Side-chain replacements in a minibinder against 5-formyltetrahydrofolate cyclo-ligase

The target is 5-formyltetrahydrofolate cyclo-ligase from Coriobacteriia.

Target sequence: MSKEALRSSLRVRRSALSKEERARADLRIAGRLLELPEVVRADCVFTYLSFGSEVDTRFVITRCWEMGKRVCLPRCAAGYTLTWHAVEDLDHLVRSRFGMEEPAAGAPQAQPAGSVYSVALVPGLAFDRRGFRLGYGGGYYDRFLPAFSGVSIGLCRSDLLSDELPSLSEYDYPVDLVVTDNEAIRPAAPLVR

Starting minibinder: MSEELLMSILEFIKNKPGLTVKEKKNIFKELHENGVLSQKDYEKIMRLFEEYVKENGLTLEDQ

Backbone model:
């Protein structure tokens, strides 16, 4: 099965979840995430701001601020790259050309390579138990993750988790953990050098 | 759970767009049935939510 055929199938499965089902799943995901030792000890959280039917990150963001953590949101930049900016609220964001909210270009930048005690929350259409994901097609996170020095965590509703995604390439980069509404998955370390 | 966490759950669900009062109540009930909310936490969150519903004159079908 090709990646595009798989995306089509998974979009259908995702659309079958009601808003109520998604809200319940997302709150369970947030609860599991916030109890992880990696998240508890993190000083800085690099996270997407959920759009559309993505796993909701707004509750997690609010809780991270209440726990005294710095929260950094991405801004899409040239060359399919991300710049990251510390934010203290969601009230001063600007709208991108794609309709998504992002920090203003002048907002203070954060460096993802700068802190051992950081986590990155990673979106995807689907994940597998090895930490690989099927993204939305831009490759932004495959470029970001190799340079990230903290712990990367995929957020996935259990209905969109598989044992193994097909059609992976050398350019696909796995996350360190996957959190679903039912479990936290810690994939075995890869055998590759 | 902590009072702060319980209130955050309440505010998140209460303000979630596209859900009716009935659907929001169902979410709290399922969180209790699945062990996320203790009986004490469930009773408190439902009491606070029902106060919000009454104060705003909402019905089960309102969003």
């Amino acid at each position: 099965m090709s990646k595009e055929a798989l995306r089509s199938s998974l979009r259908v499965r995702r659309s079958a979840l009601s808003k109520e089902e998604r809200a319940r799943a997302d709150l369970r995901i947030a609860g599991r995430l916030l109890e992880l030792p990696e998240v508890v000890r993190a000083d800085c959280v690099f996270t997407y701001l959920s759009f559309g039917s993505e796993v909701d990150t707004r509750f997690v963001i609010t809780r991270c601020w209440e726990m005294g953590k710095r929260v950094c949101l991405p801004r899409c930049a040239a060359g399919y790259t991300l710049t990251w900016h510390a934010v203290e609220d969601l009230d001063h964001l600007v709208r991108s050309r794609f309709g998504m909210e992002e920090p203003a270009a002048g907002a203070p930048q954060a460096q993802p390579a700068g802190s051992v005690y950081s986590v990155a929350l990673v979106p995807g259409l689907a994940f597998d138990r090895r930490g690989f994901r099927l993204g939305y097609g831009g490759g932004y996170y495959d470029r970001f993750l190799p340079a990230f020095s903290g712990v990367s965590i995929g957020l996935c509703r259990s209905d969109l988790l598989s044992d193994e995604l097909p059609s992976l390439s050398e350019y696909d980069y796995p996350v360190d953990l996957v959190v679903t509404d039912n479990e936290a998955i810690r994939p075995a370390a890869p055998l590759v050098r | 759970m902590s009072e702060e966490l319980l209130m955050s759950i309440l505010e998140f669900i209460k303000n979630k767009p596209g859900l009716t009062v009935k659907e929001k109540k169902n979410i709290f009930k399922e969180l209790h049935e699945n062990g996320v909310l203790s009986q004490k936490d469930y009773e408190k969150i439902m009491r606070l939510f029902e106060e919000y519903v009454k104060e705003n004159g909402l019905t089960l079908e309102d969003q």

Every structure here is predicted, and every verdict on binding is computed from those structures rather than measured.

The first step makes two replacements in the binder's second helix, E23H and N26K, and predicted affinity stays about level with that of the starting design. Binder Glu23 lies against target Glu20, putting two negative charges close together, whereas histidine keeps the packing and adds a hydrogen bond. Binder Asn26 only grazes Glu20, and the lysine in its place finds no lasting partner. Despite the apparently better match at position 23, the starting design remains the running best.

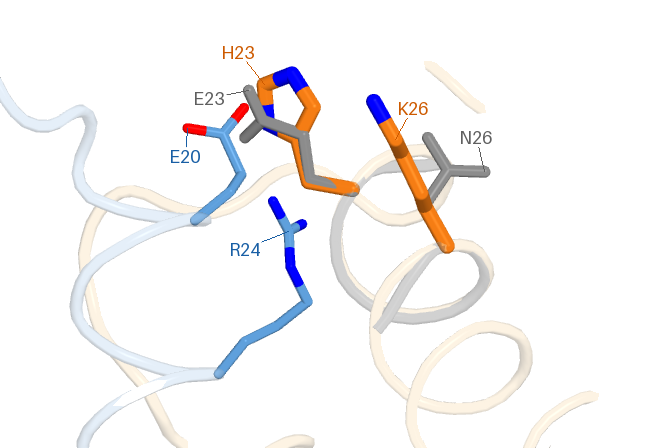
E23H and N26K near target Glu20 and Arg24, with old side chains in gray, new ones in orange and target residues in blue. Only one of the repeated predictions is pictured each time, with dashes for its possible hydrogen bonds; some don't hold up in repeat predictions, and the text doesn't count them.

Step two combines F12I, I27V and L31T, and the variant is predicted to bind worse. In the first helix, binder Phe12 rests on target Leu27, Asp56 and Phe59. In the second, Ile27 meets target Glu20 and Arg24, and Leu31 meets target Leu27. All three replacements shrink a nonpolar side chain, so lost packing is a plausible cause, but the variant cannot be placed reliably and the blame cannot be divided.

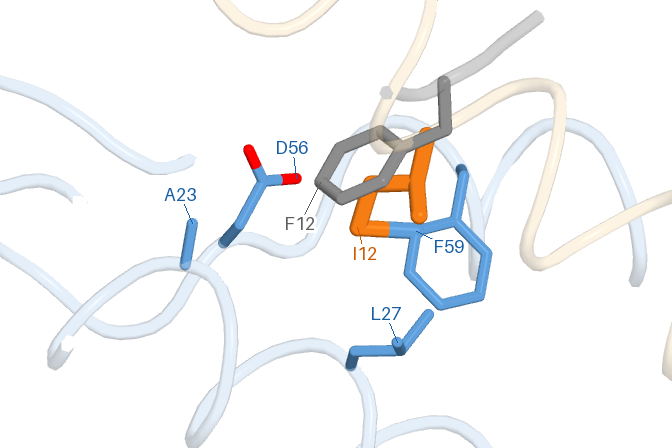
F12I with target Ala23, Leu27, Asp56 and Phe59.

In step three, L5S with K16R scores below the running best. Binder Leu5, in the first helix, lies along target Arg63, and Lys16, in the loop that follows, forms a salt bridge with target Asp56. Serine offers little packing surface, while arginine keeps the charge but changes its shape and reach. Either could matter, and the variant's position on the target is too uncertain to tell.

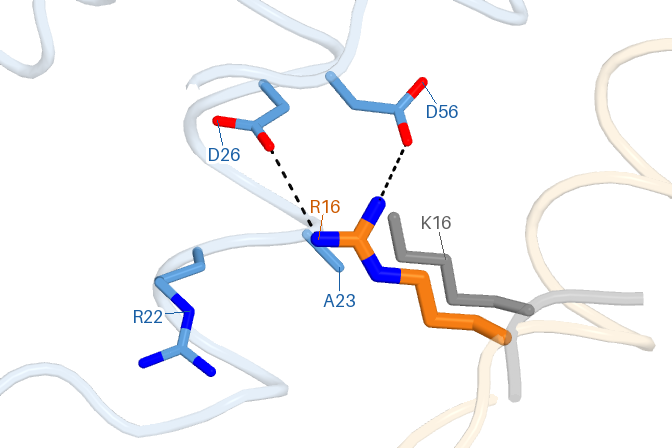
K16R with target Arg22, Ala23, Asp26 and Asp56.

Step four pairs I27V with N34D, both in the second helix, and is computed to be favorable. Valine retains the contact with target Glu20 but gives up the one with Arg24. Where binder Asn34 only brushes target Arg28, aspartate forms salt bridges with both Arg24 and Arg28. A carboxylate suits two arginines a helical turn apart and may explain the gain, although neither replacement is tested alone. Both carry forward into the new running best.

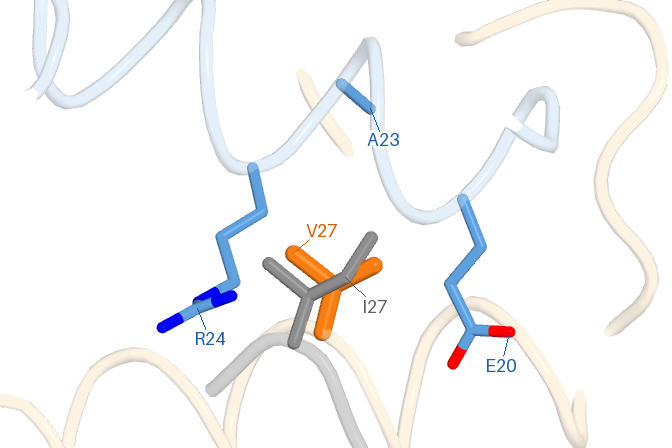
I27V with target Glu20, Ala23 and Arg24.

With S8V, in step five, predicted affinity is far lower. Binder Ser8 sits in the first helix against target Phe59, and the valine variant has no dependable binding mode. An aromatic neighbor might seem to invite a hydrophobic residue, but valine branches close to the backbone and may crowd the site. It also lacks the hydroxyl that, in the starting design, can hydrogen-bond to target Glu66.

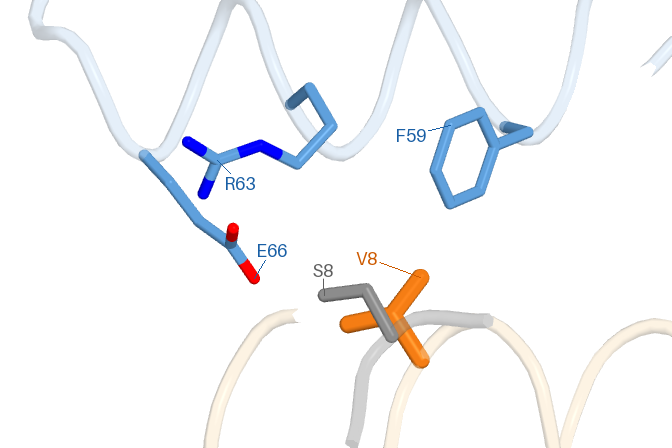
S8V with target Phe59, Arg63 and Glu66.

Step six, K16D, underperforms in silico by a wide margin. The replacement reverses the charge of the binder loop residue that pairs with target Asp56. The model does not settle on a bound arrangement, but the likely cost is twofold: a salt bridge disappears, and a carboxylate arrives near another carboxylate.

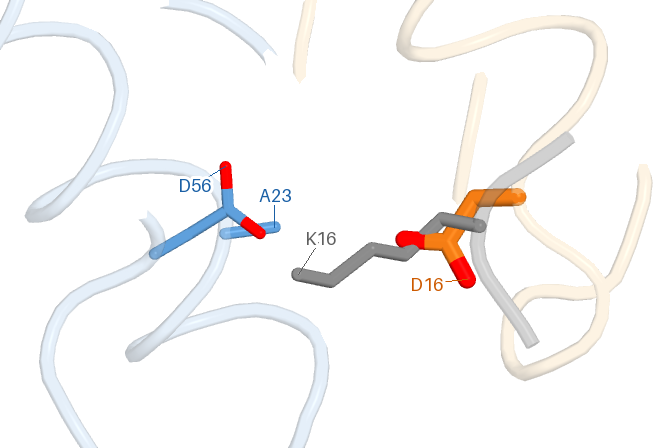
K16D with target Ala23 and Asp56.

Step seven, E23K, scores about the same as the running best, which stays in place. Lysine rests against target Glu20 as binder Glu23 does and removes the pairing of like charges, yet it forms no salt bridge. Taken with the histidine variant, this suggests that charge matters little at position 23, perhaps because water screens it.

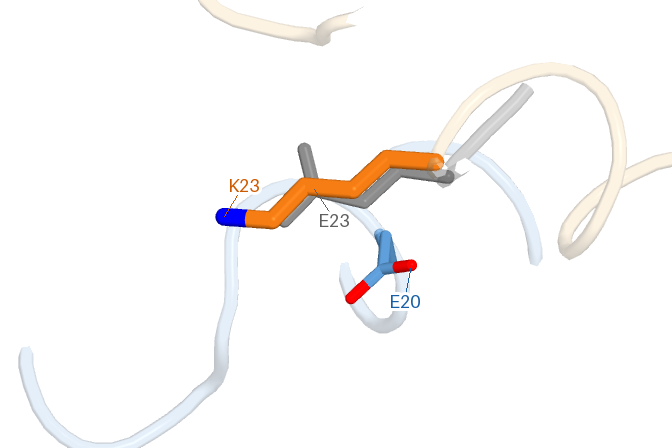
E23K with target Glu20.

In step eight, the V27K variant is predicted to bind far worse. Binder Val27 makes a compact contact with target Glu20, and no trustworthy placement emerges for the lysine variant. Although Glu20 offers an opposite charge, target Arg24 is also nearby. A long, positive side chain may be hard to accommodate where the shorter, nonpolar valine and isoleucine fit.

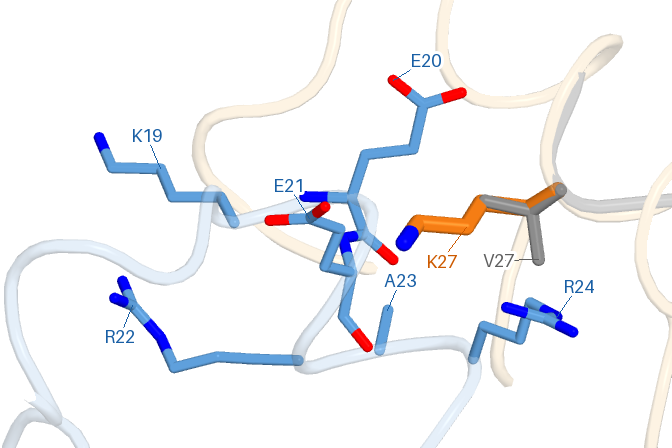
V27K laid onto the earlier design's pose, with target Lys19, Glu20, Glu21, Arg22, Ala23 and Arg24.

Step nine introduces F12M, which is computed to be strongly unfavorable. The ring of binder Phe12 spans target Leu27, Asp56 and Phe59, and with methionine the complex becomes uncertain. Methionine is also hydrophobic, but it is narrow and flexible. The site therefore appears to reward a broad, rigid aromatic surface over hydrophobicity alone.

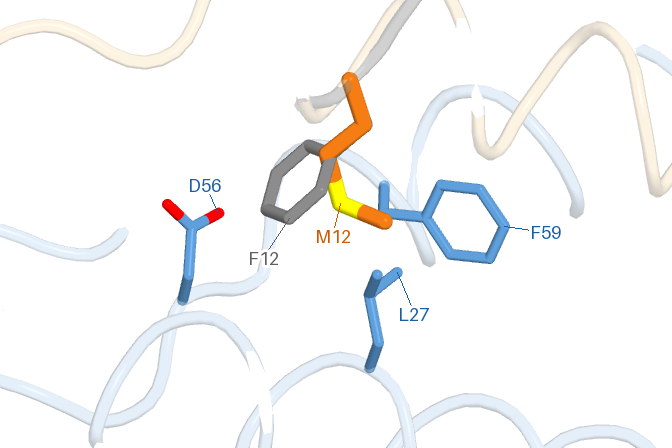
F12M superimposed on the earlier design's pose, with target Leu27, Asp56 and Phe59.

K16Q, in step ten, scores below the running best. Glutamine can donate hydrogen bonds, but it is neutral and cannot reproduce the salt bridge from binder Lys16 to target Asp56. Its own contacts cannot be assigned with confidence. The loss is smaller than with aspartate, consistent with removal of the charge costing less than its reversal.

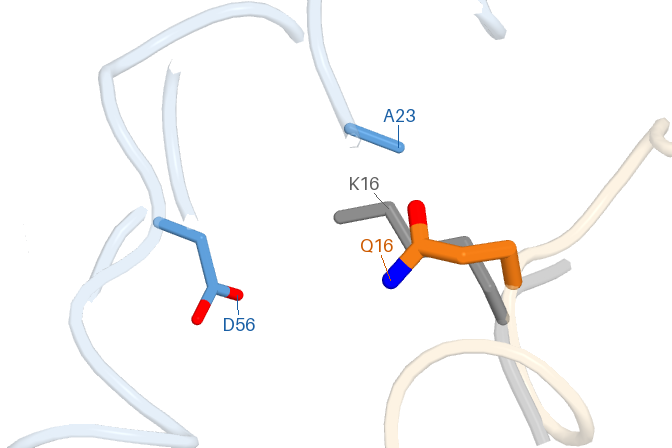
K16Q with target Ala23 and Asp56.

Step eleven joins E4Q to F12L, and predicted affinity is much lower. Binder Glu4, near the start of the first helix, makes only glancing contact with target Arg63, whereas Phe12 covers the patch around target Leu27 and Phe59. The variant yields no convincing complex. Given the methionine result, loss of the ring is the likelier cause, though a contribution from E4Q cannot be excluded.

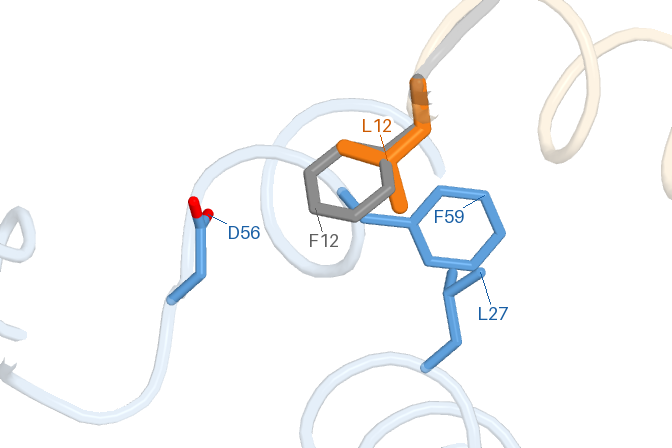
F12L laid onto the earlier design's pose, with target Leu27, Asp56 and Phe59.

In step twelve, L31M with D34Y greatly underperforms in silico. Binder Leu31 lightly touches target Arg24, Leu27 and Arg28, while Asp34 bridges the two arginines. Tyrosine removes that negative charge and adds bulk, and methionine changes the shape of the side chain one turn away. Losing the salt bridges is a reasonable explanation, but the variant's geometry is unresolved and the two effects are not separated.

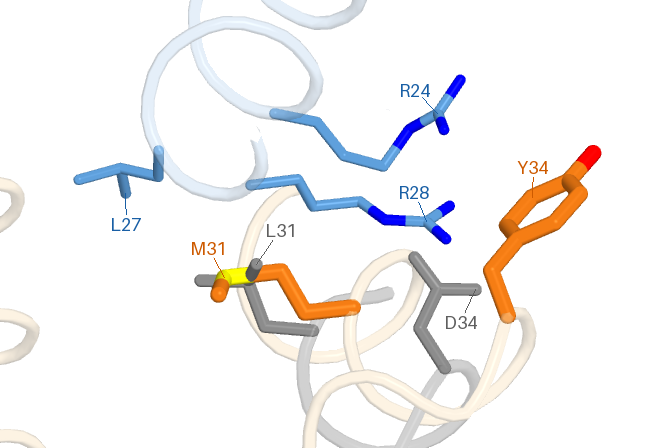
D34Y and L31M with target Arg24, Leu27 and Arg28.

Step thirteen makes the replacement L5Y, and the variant is predicted to bind far better. Binder Leu5 contacts target Phe59 and Arg63, and tyrosine keeps both while reaching target Leu34. Elsewhere, binder Ser8 gains a hydrogen bond to target Arg63, and binder Asp34 settles against target Arg28. The larger, flat side chain probably covers this surface more fully and may help seat the whole binder. This variant becomes the running best.

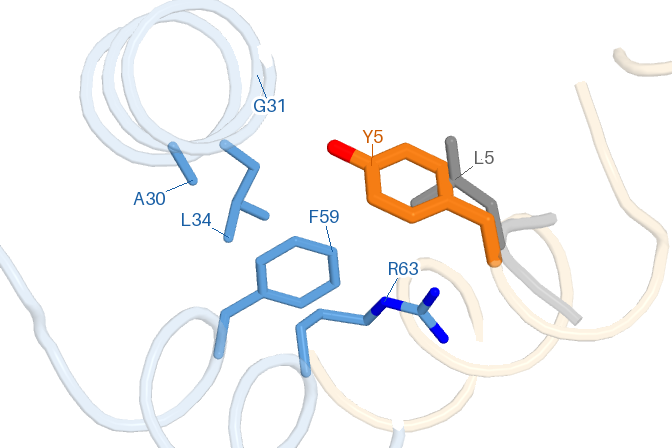
L5Y with target Ala30, Gly31, Leu34, Phe59 and Arg63.

Step fourteen tests K16R alone, and it scores far below the running best. The salt bridge to target Asp56 is lost. Arginine instead lies on target Ala23 and pairs with Asp26, coming close to the like charge of target Arg157. Binder Ser8 also loses a hydrogen bond to target Glu66. Positive charge alone seems insufficient here, with lysine's particular reach and shape better suited to Asp56.

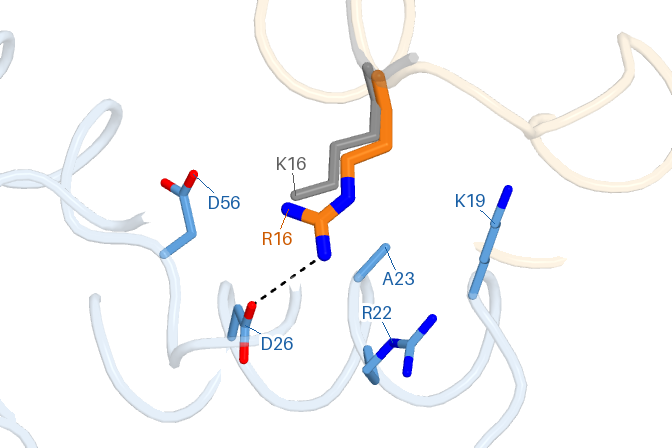
K16R with target Lys19, Arg22, Ala23, Asp26 and Asp56.

The combination of E4D, F12M and V27I, in step fifteen, is computed to be highly unfavorable. Aspartate keeps a negative charge at a binder position near target Glu66, isoleucine restores the starting residue beside target Glu20, and methionine removes the ring that covers target Leu27 and Phe59. The new contacts are too uncertain to read. F12M is costly on its own in step nine and may account for much of this loss.

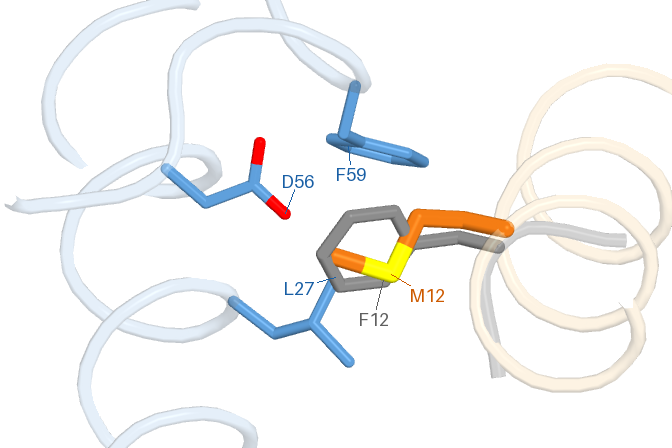
F12M with target Leu27, Asp56 and Phe59.

Step sixteen brings together E4S, I9L and E30Q, and the variant outperforms the running best in silico. Binder Ser4 removes a like charge near target Glu66 and hydrogen-bonds to target Arg63, with one bond involving the backbone. Binder Leu9 keeps isoleucine's contact with target Phe59 and adds Leu27. Binder Gln30 still rests on target Arg24, but no longer puts a negative charge near Glu20. Meanwhile, binder Ser8 loses its packing against Phe59. Reduced repulsion and the new contacts could each contribute, and all three replacements are kept.

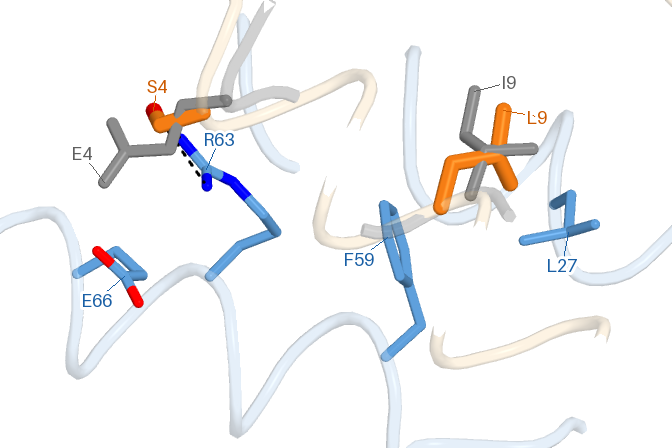
I9L and E4S with target Leu27, Phe59, Arg63 and Glu66.

The best design overall carries E4S, L5Y, I9L, I27V, E30Q and N34D. Its predicted affinity is far higher than that of the starting design, and its interface is modelled with confidence.

Final sequence: MSESYLMSLLEFIKNKPGLTVKEKKNVFKQLHEDGVLSQKDYEKIMRLFEEYVKENGLTLEDQ

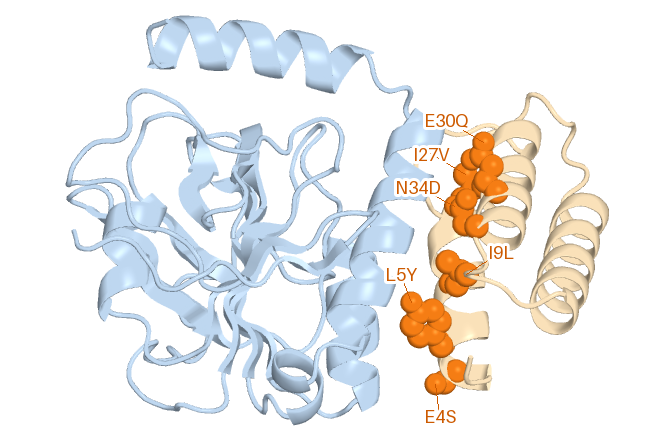
The whole final complex, with the target in pale blue, the binder in pale orange and side chains that differ from the start as orange spheres.

Against this target, the predictions favor a first helix that covers the nonpolar patch around target Leu27 and Phe59. Aromatic side chains at binder positions 5 and 12 have the clearest support, tyrosine at the former and phenylalanine at the latter, with Leu9, Ile13 and the second helix's Leu31 completing the packing. Small polar residues, Ser4 and Ser8, supply hydrogen bonds to target Arg63.

Around this patch, the models favor binder Lys16 opposite target Asp56, and binder Asp34 opposite target Arg24 and Arg28. Neutral residues at positions 4 and 30 and valine at 27 also fit, although these, like Asp34, are introduced only in combinations. Position 23 tolerates either charge. The changes to avoid, by the same predictions, are exchanging the ring at 12 for a non-aromatic hydrophobic side chain, placing valine at 8 or lysine at 27, probably giving up the carboxylate at 34, and replacing Lys16 with aspartate, glutamine or even arginine.